The target was anhydro-N-acetylmuramic acid kinase from Planococcus.

Target sequence: MKALAESERLGLVVMNEQHIEGAMQFWGDPEVMAASGGATDRETLPLVINAYRKCFETTGLTVFGVIERHSGQLVGACGFNPGEDEEKIELIYHFAVAFWGKGYATEAGALALNLARQKAGIATVYASADPANESSKRVLEKLGFHFIDHRWFDDTQQEEPYYELPIE

Starting minibinder sequence: MKREDLLEFLERNARKLKNDPAEEELEELYEKYLSNDNEEEFIKAIKIIIDYLKFFGFSEKFIEELEEIFEKFIKER

Structure prediction before any mutation:
Amino acid sequence: MKALAESERLGLVVMNEQHIEGAMQFWGDPEVMAASGGATDRETLPLVINAYRKCFETTGLTVFGVIERHSGQLVGACGFNPGEDEEKIELIYHFAVAFWGKGYATEAGALALNLARQKAGIATVYASADPANESSKRVLEKLGFHFIDHRWFDDTQQEEPYYELPIE
Amino acid sequence: MKREDLLEFLERNARKLKNDPAEEELEELYEKYLSNDNEEEFIKAIKIIIDYLKFFGFSEKFIEELEEIFEKFIKER
């Protein structure tokens, strides 16, 4: 599948059925998903990937698969879930443990944000970080997000630091 | 707890799934219940829906209620 955006090392793609096994390396990994509700069963990934494909078809944005260009390997996911209102979207990313520490979340996040800036009607990207995931906080800071406050999140049943990035 | 009660609970809470791809999966589950009494496929589909809801961060209260109803359904079989 052709990349929608590329950096020196990474490409963003809309995932399909051929990516299920690769996606198990992050969405099926309990260490990666510990702060996101736990690992997802392989049997559920077709529904998740289909949901993200439909989201892209409808809005032009989604949570993309992240491909490492030199190897062709799916190394993670990065992109956006819809927010509470039409002008806000939520930045989401997960990477397989083998690819942590390479700056890939920041690099992929920058690509995804550039795509979001090209869409009319989106004013703000927001994100929350699990307090136990310090590397996610650093990624958000490097991407220019501003800490706003701590907020209660029903889906994780905890207070999380909440960040915003205006994208005009 | 009967299968009909579980489906009724899902229908009452469908607004939480409005415009979500899982809405189509719930509709398909309902149709399978009405036309095909394959309990194994029904159980598998519900488990997948619960896992999907957890992935997308639907409310813990909603998920816990669904899990509780589902467990009662299984125990009565």
């Amino acid at each position: 599948m052709k990349a929608l955006a590329e950096s020196e090392r990474l490409g963003l793609v809309v995932m399909n059925e051929q990516h299920i096994e690769g996606a198990m390396q992050f969405w099926g990994d309990p260490e990666v998903m510990a702060a996101s509700g736990g690992a997802t069963d392989r049997e559920t990934l077709p529904l998740v990937i289909n949901a993200y494909r439909k989201c892209f078809e409808t809005t032009g944005l989604t949570v993309f698969g992240v491909i490492e260009r030199h190897s062709g390997q799916l190394v993670g996911a990065c992109g956006f879930n819809p927010g509470e209102d039409e002008e806000k979207i939520e930045l989401i990313y997960h990477f397989a443990v083998a690819f942590w520490g390479k700056g890939y979340a920041t690099e992929a996040g920058a690509l995804a944000l550039n795509l979001a800036r090209q869409k009319a009607g989106i004013a703000t990207v927001y994100a929350s970080a699990d307090p136990a995931n310090e590397s996610s906080k650093r990624v958000l800071e490097k991407l220019g997000f501003h800490f706003i406050d701590h907020r209660w999140f029903d889906d994780t049943q905890q207070e999380e630091p909440y960040y915003e990035l205006p994208i005009e | 707890m009967k299968r009909e009660d579980l489906l009724e609970f899902l229908e009452r809470n469908a607004r939480k799934l409005k415009n979500d791809p899982a809405e189509e999966e719930l509709e398909e589950l309902y149709e399978k219940y009405l036309s095909n009494d394959n309990e194994e496929e029904f159980i598998k589909a519900i488990k997948i829906i619960i896992d999907y809801l957890k992935f997308f961060g639907f409310s813990e209260k909603f998920i816990e209620e669904l899990e509780e109803i589902f467990e009662k359904f299984i125990k009565e079989r």

Nothing was measured in a lab: every structure was computed, and every effect was judged from those predictions.

## Mutant 1

The P21->A/E25->V/K54->R mutant looked, in prediction, like a far better binder than the starting design, our first template. On binder helix 2, P21 had rested on target A51, whereas alanine met target K54 and C55. Binder E25 had only grazed target L47, while valine settled against L47, A51 and K54. On helix 3, the new arginine traded a faint touch on target S36 for contact with G37, and binder I48 lost target T44.

Valine plausibly suited that largely nonpolar patch better than glutamate, but the edits came together and shared the credit. This mutant became the template.

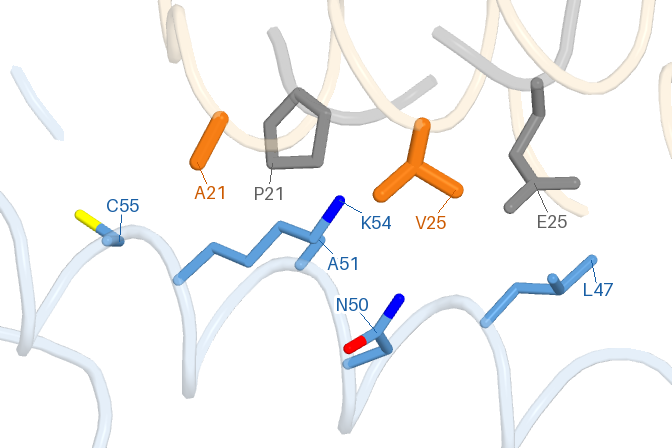
E25->V and P21->A near target L47, A51, K54 and C55, with the old binder laid onto the new pose, old side chains in gray, new ones in orange and target residues in blue. Dashes in these pictures mark polar contacts in a single prediction; the text counts only contacts that most of the models share.

## Mutant 2

Next came L29->Y/R54->Y/F55->L, and predicted binding was greatly diminished. On binder helix 3, F55 had reached target W27, T40, V48 and Y52; leucine kept only V48. Tyrosine at binder position 29 still met target L47, and at 54 it merely brushed target S36 and G37. Contacts gained elsewhere did not compensate. The lost reach of the phenyl ring seemed the likeliest cause, and the template stayed.

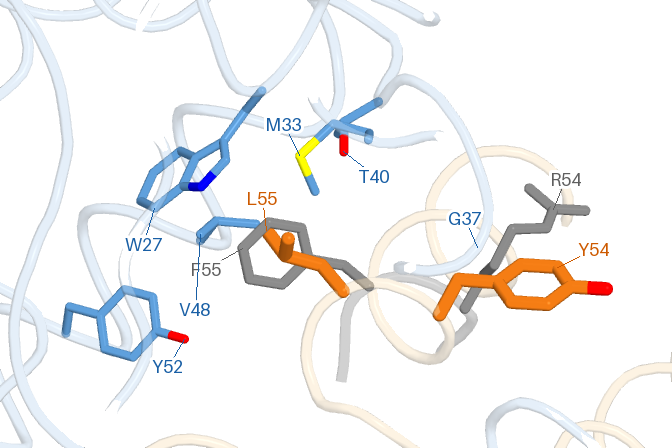
F55->L and R54->Y beside target W27, G37, T40, V48 and Y52.

## Mutant 3

I48->L/R54->N/S59->D appeared to impair modelled binding severely. Leucine on binder helix 3 kept target E43 and added T44, but binder N54 let go of target G37, and loop residue 59 left target D154, perhaps because the two aspartates repelled each other. Farther away, binder N19, A21 and V25 lost target P82, C55 and A51, respectively. No single edit could be blamed, and none was kept.

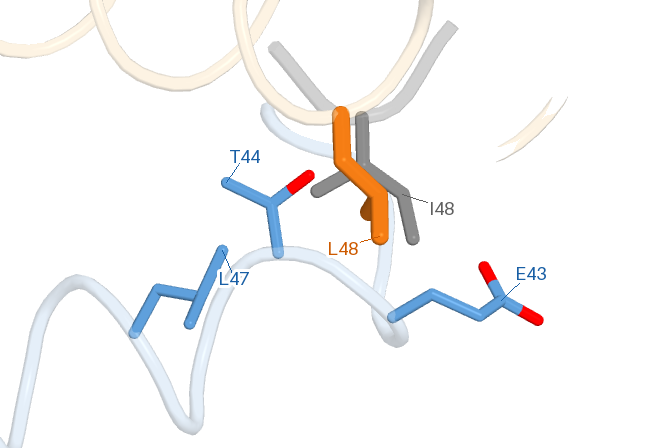
I48->L beside target E43, T44 and L47.

## Mutant 4

Introducing L29->F/F58->A was predicted to raise binding. Phenylalanine on binder helix 2 lay against target L47, as leucine had. In the binder's loop, F58 had skimmed target D155, and alanine made no lasting contact. Meanwhile, binder V25 gained target N50 and binder I48 regained target T44. A larger nonpolar group at 29, or a less bulky loop, may have helped the helices settle. Both edits went into the new template.

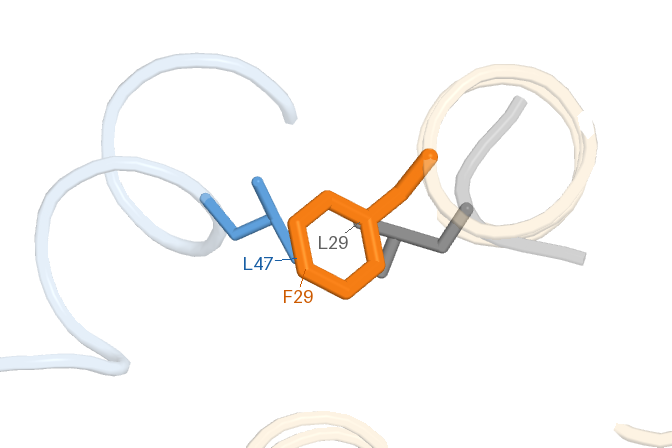
L29->F beside target L47.

## Mutant 5

The V25->E/F55->I mutant looked like a worse binder than the template in the model. Glutamate on binder helix 2 stayed against target L47, N50 and A51, adding a hydrogen bond to N50 and a salt bridge with K54. Isoleucine at binder 55 held target T40 and V48 but lost the aromatic W27 and Y52. That loss probably outweighed whatever the polar bonds offered, and the edits were dropped.

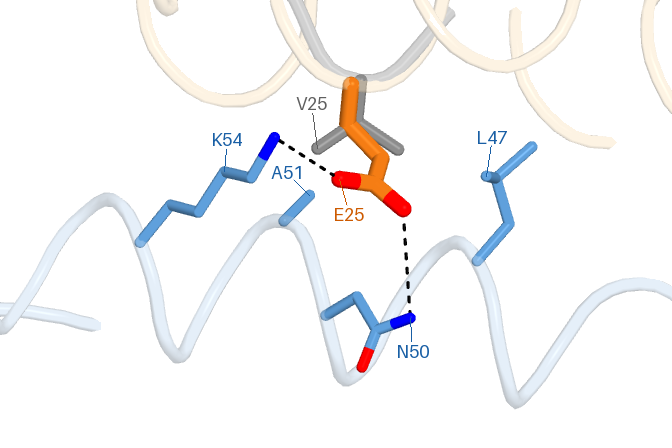
V25->E among target L47, N50, A51 and K54.

## Mutant 6

With K18->L/N19->F/Y33->I, computed binding was essentially unaffected. In the binder's loop, N19 had contacted target P82, and phenylalanine extended that to Y52, C55 and N81. Binder position 18 lost its glancing approaches to target P82, E84 and Y126, while binder 33, on helix 2, had no stable partner before or after. Binder S59 picked up target D154. So a wider footprint did not guarantee a gain, and the template stood.

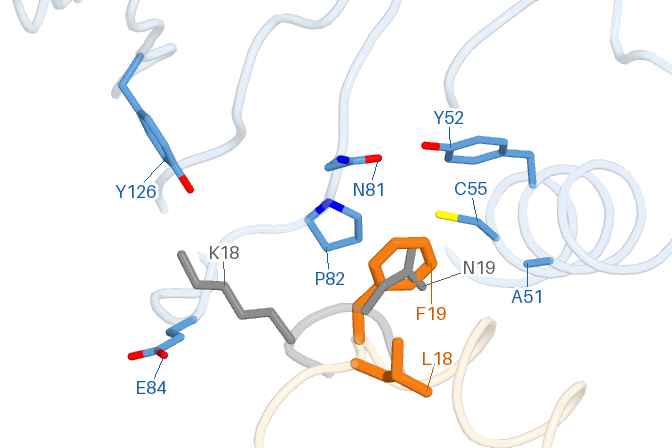
N19->F and K18->L near target Y52, C55, N81, P82, E84 and Y126.

## Mutant 7

Y52->V/F73->Y appeared to impair predicted binding. The binder's Y52, on helix 3, had stretched across target T44, L47, V48 and A51; valine reached only L47. Nearby, binder I48 lost target T44, and binder D51 lost target T40 and its hydrogen bond to the D41 backbone. Since binder position 73, on helix 4, stayed clear of the target, the shorter side chain at 52 was the natural suspect. Neither edit was retained.

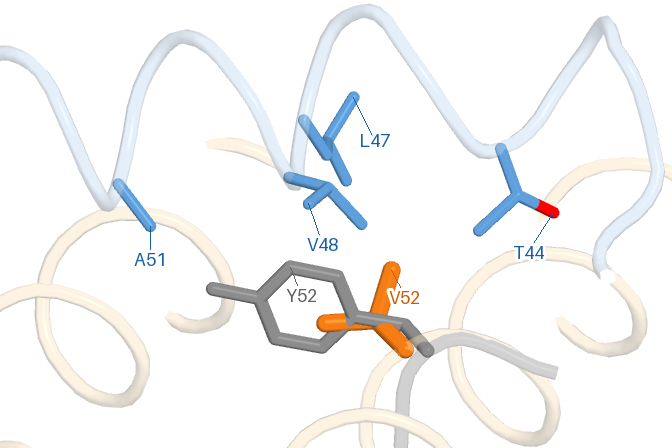
Y52->V beside target T44, L47, V48 and A51.

## Mutant 8

Introducing D20->P/K44->R/E60->K left expected binding about where it was. Binder positions 20 and 44 had lacked steady partners; now proline on helix 2 grazed target P82, and arginine on helix 3 formed a salt bridge with target E43. On helix 4, binder 60 met target Q157 with either charge. Salt bridges compete with water, which may explain why this one brought no evident benefit. The template was unchanged.

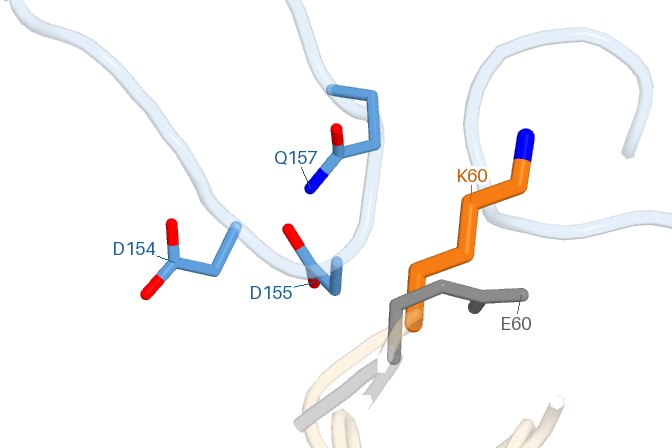
E60->K near target D154, D155 and Q157.

## Mutant 9

The I48->S/D51->M mutant was modelled as neither a better nor a worse binder than the template. On binder helix 3, serine replaced isoleucine's packing against target E43 and T44 with a hydrogen bond to T44. Methionine still covered target T40, D41 and T44, but gave up aspartate's hydrogen bonds to T44 and the D41 backbone. Binder Y52 also lost target T44, and binder F55 lost target T40.

Why no penalty? Removing a negative charge beside target D41 may have offset the losses. The edits were not carried forward.

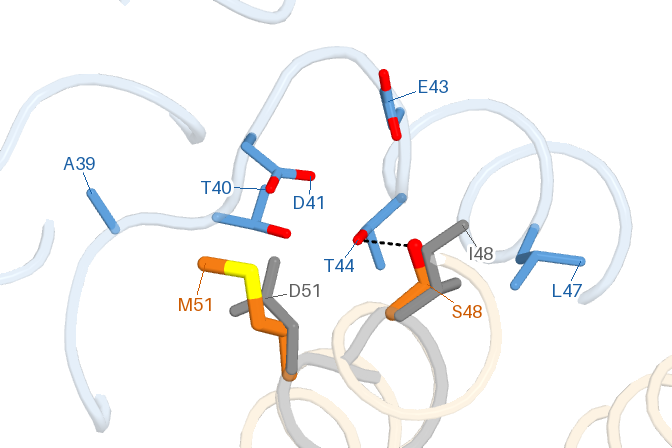
D51->M and I48->S beside target T40, D41, E43 and T44.

## Mutant 10

Then came N19->F/V25->E, and predicted binding was little affected. Binder F19 again spread from target P82 onto Y52, C55 and N81. Binder E25 kept valine's contacts while bonding to target N50 and K54. The template stayed, but the comparison was useful: glutamate was tolerated here with binder F55 intact. That pointed toward F55->I as the trouble in mutant 5, although F19 could have masked a cost.

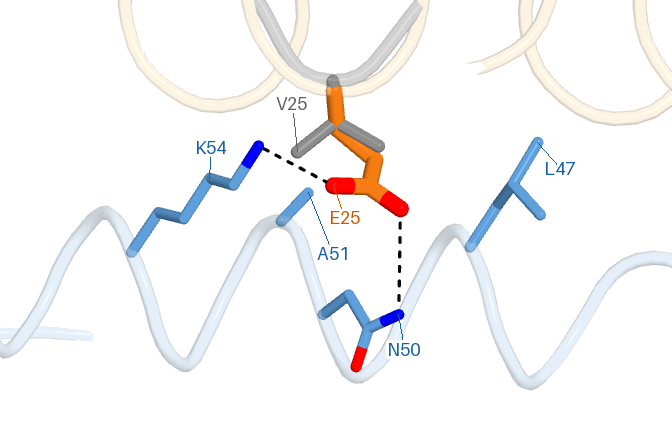
V25->E beside target L47, N50, A51 and K54.

## Mutant 11

Y52->H/F55->H appeared to impair computed binding drastically. In the template, these helix 3 rings together covered target W27, T40 and the helical face from T44 to Y52. The mutant could not be placed reliably, so its contacts were unknown. Histidine is aromatic but smaller and more polar, presumably a poor match for this mostly hydrophobic surface. Both edits were discarded.

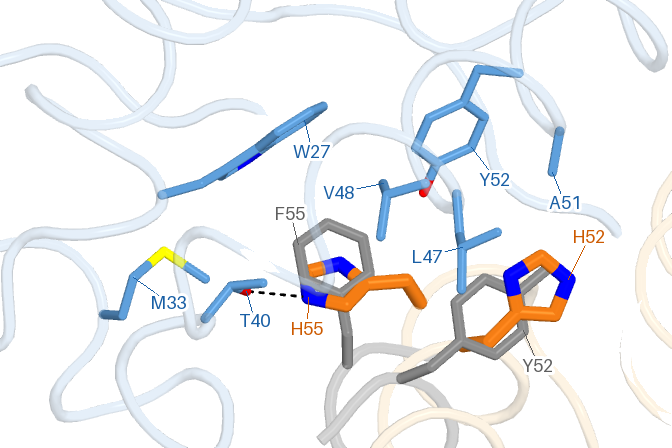
F55->H and Y52->H with target W27, T40, L47, V48, A51 and Y52.

## Mutant 12

Introducing N19->Q/F56->V was expected to lower binding sharply. Glutamine preserved the binder loop's contact with target P82. On helix 3, however, F56 had leaned on target V48, A51 and Y52, and valine held none of them. Binder A21 also lost target K54 and C55, and binder V25 lost target N50. This suggested that the ring helped seat helix 2 as well. The template remained.

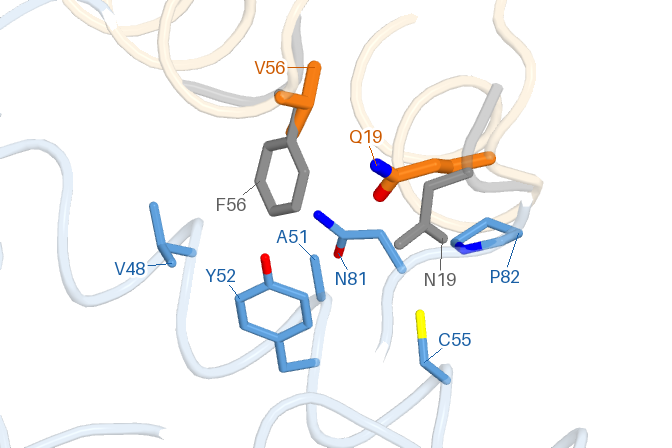
N19->Q and F56->V near target V48, A51, Y52 and P82.

## Mutant 13

The N19->F/Y52->K/F55->M mutant looked, by prediction, like a far worse binder than the template. No trustworthy arrangement emerged to compare with the old contacts around target W27, L47 and V48. Because binder F19 had been tolerated in mutants 6 and 10, suspicion fell on helix 3, where flexible chains, one of them charged, replaced flat rings. The mutant was set aside.

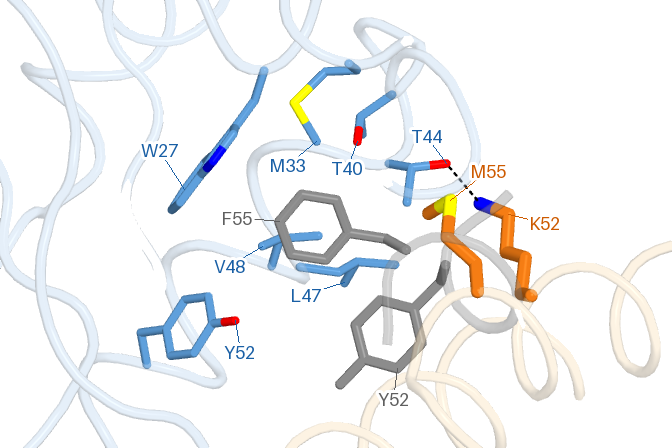
F55->M and Y52->K with target W27, T40, T44, L47, V48 and Y52.

## Mutant 14

With V25->H/F55->L, modelled binding was greatly diminished. Binder V25 had nestled among target L47, N50, A51 and K54, and binder F55 had reached target W27 and Y52, but the new placement was too uncertain to read. Leucine at 55 had also accompanied the large drop in mutant 2, making it a plausible cause, though the bulkier histidine may have contributed. Neither edit was kept.

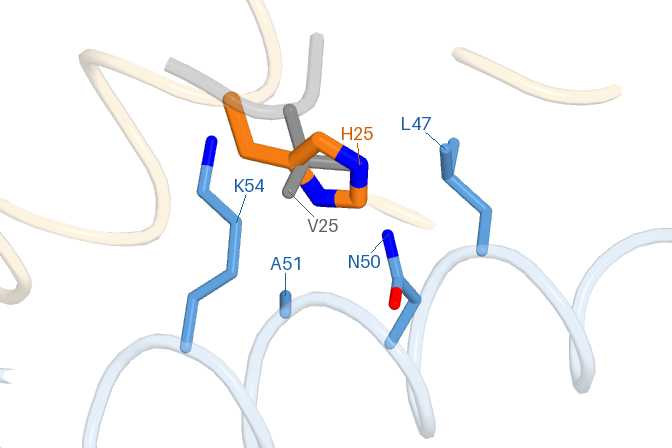
V25->H with target L47, N50, A51 and K54.

## Mutant 15

E28->P/F29->M/D51->L appeared to impair predicted binding heavily. In the template, binder E28 formed a salt bridge with target K54, binder F29 met target L47, and binder D51 hydrogen-bonded to target D41 and T44. The mutant had no dependable position, so contacts could not explain the result. Since a nonpolar residue at 51 had been tolerated in mutant 9, proline disrupting helix 2 was a reasonable guess. The template held.

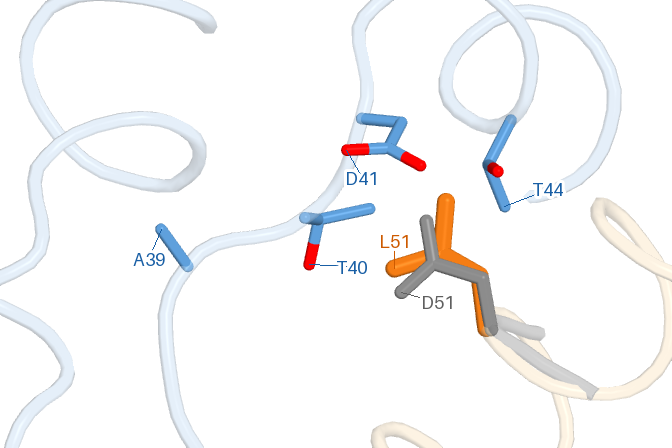
D51->L near target A39, T40, D41 and T44, with the mutant laid onto the template's pose.

## Mutant 16

Introducing A22->E/Y52->F was computed to lower binding. On binder helix 2, A22 had lightly touched target A51, and glutamate found no steady partner. On helix 3, phenylalanine kept target L47, V48 and A51 but lost T44. The tyrosine hydroxyl may have supplied useful reach, although the new charge at 22 could also have been responsible. These edits were left behind.

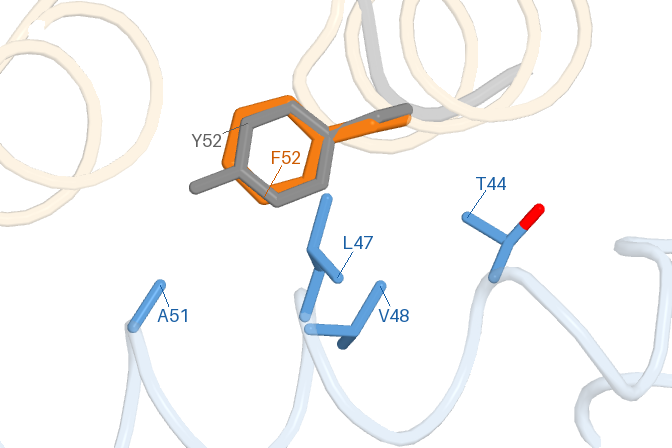
Y52->F beside target T44, L47, V48 and A51.

## What the predictions favored

The best design was mutant 4, carrying P21->A/E25->V/L29->F/K54->R/F58->A relative to the start. It was predicted to bind far better than the starting design, with a confidently modelled interface.

Final sequence: MKREDLLEFLERNARKLKNDAAEEVLEEFYEKYLSNDNEEEFIKAIKIIIDYLRFFGASEKFIEELEEIFEKFIKER

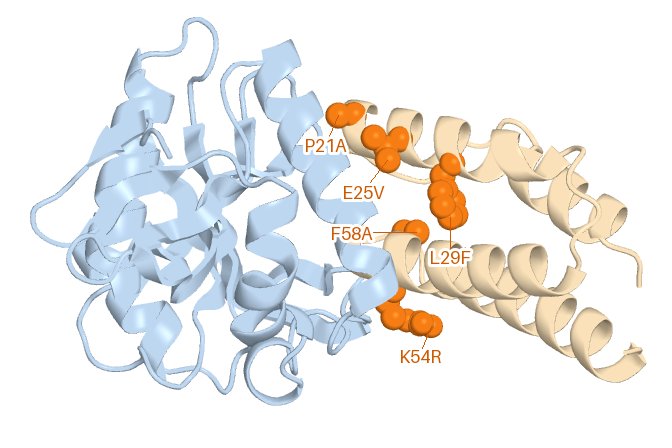
The whole final complex, with the target in pale blue, the binder in pale orange and side chains that differ from the start as orange spheres.

So what did this target want? Above all, the predictions favored large aromatic side chains on binder helix 3: Y52, F55 and F56, covering target W27, L47, V48, A51 and Y52. Every mutant that replaced one of them fared worse, though each carried more than one edit. On binder helix 2, they favored a small A21 against target K54 and C55, with nonpolar V25 and F29 against target L47. Binder E28 supplied a salt bridge to target K54.

Binder I48 and D51 covered the target's more polar stretch from T40 to T44, where a serine and methionine pair served about equally well. Glutamate at binder 25 was also tolerated alongside F19, but mutants adding that ring at 19 or a salt bridge at 44 brought no net gain. The predictions argued against shrinking the helix 3 rings or making them more polar and, more tentatively, against proline at binder 28 or an acidic residue facing target D154.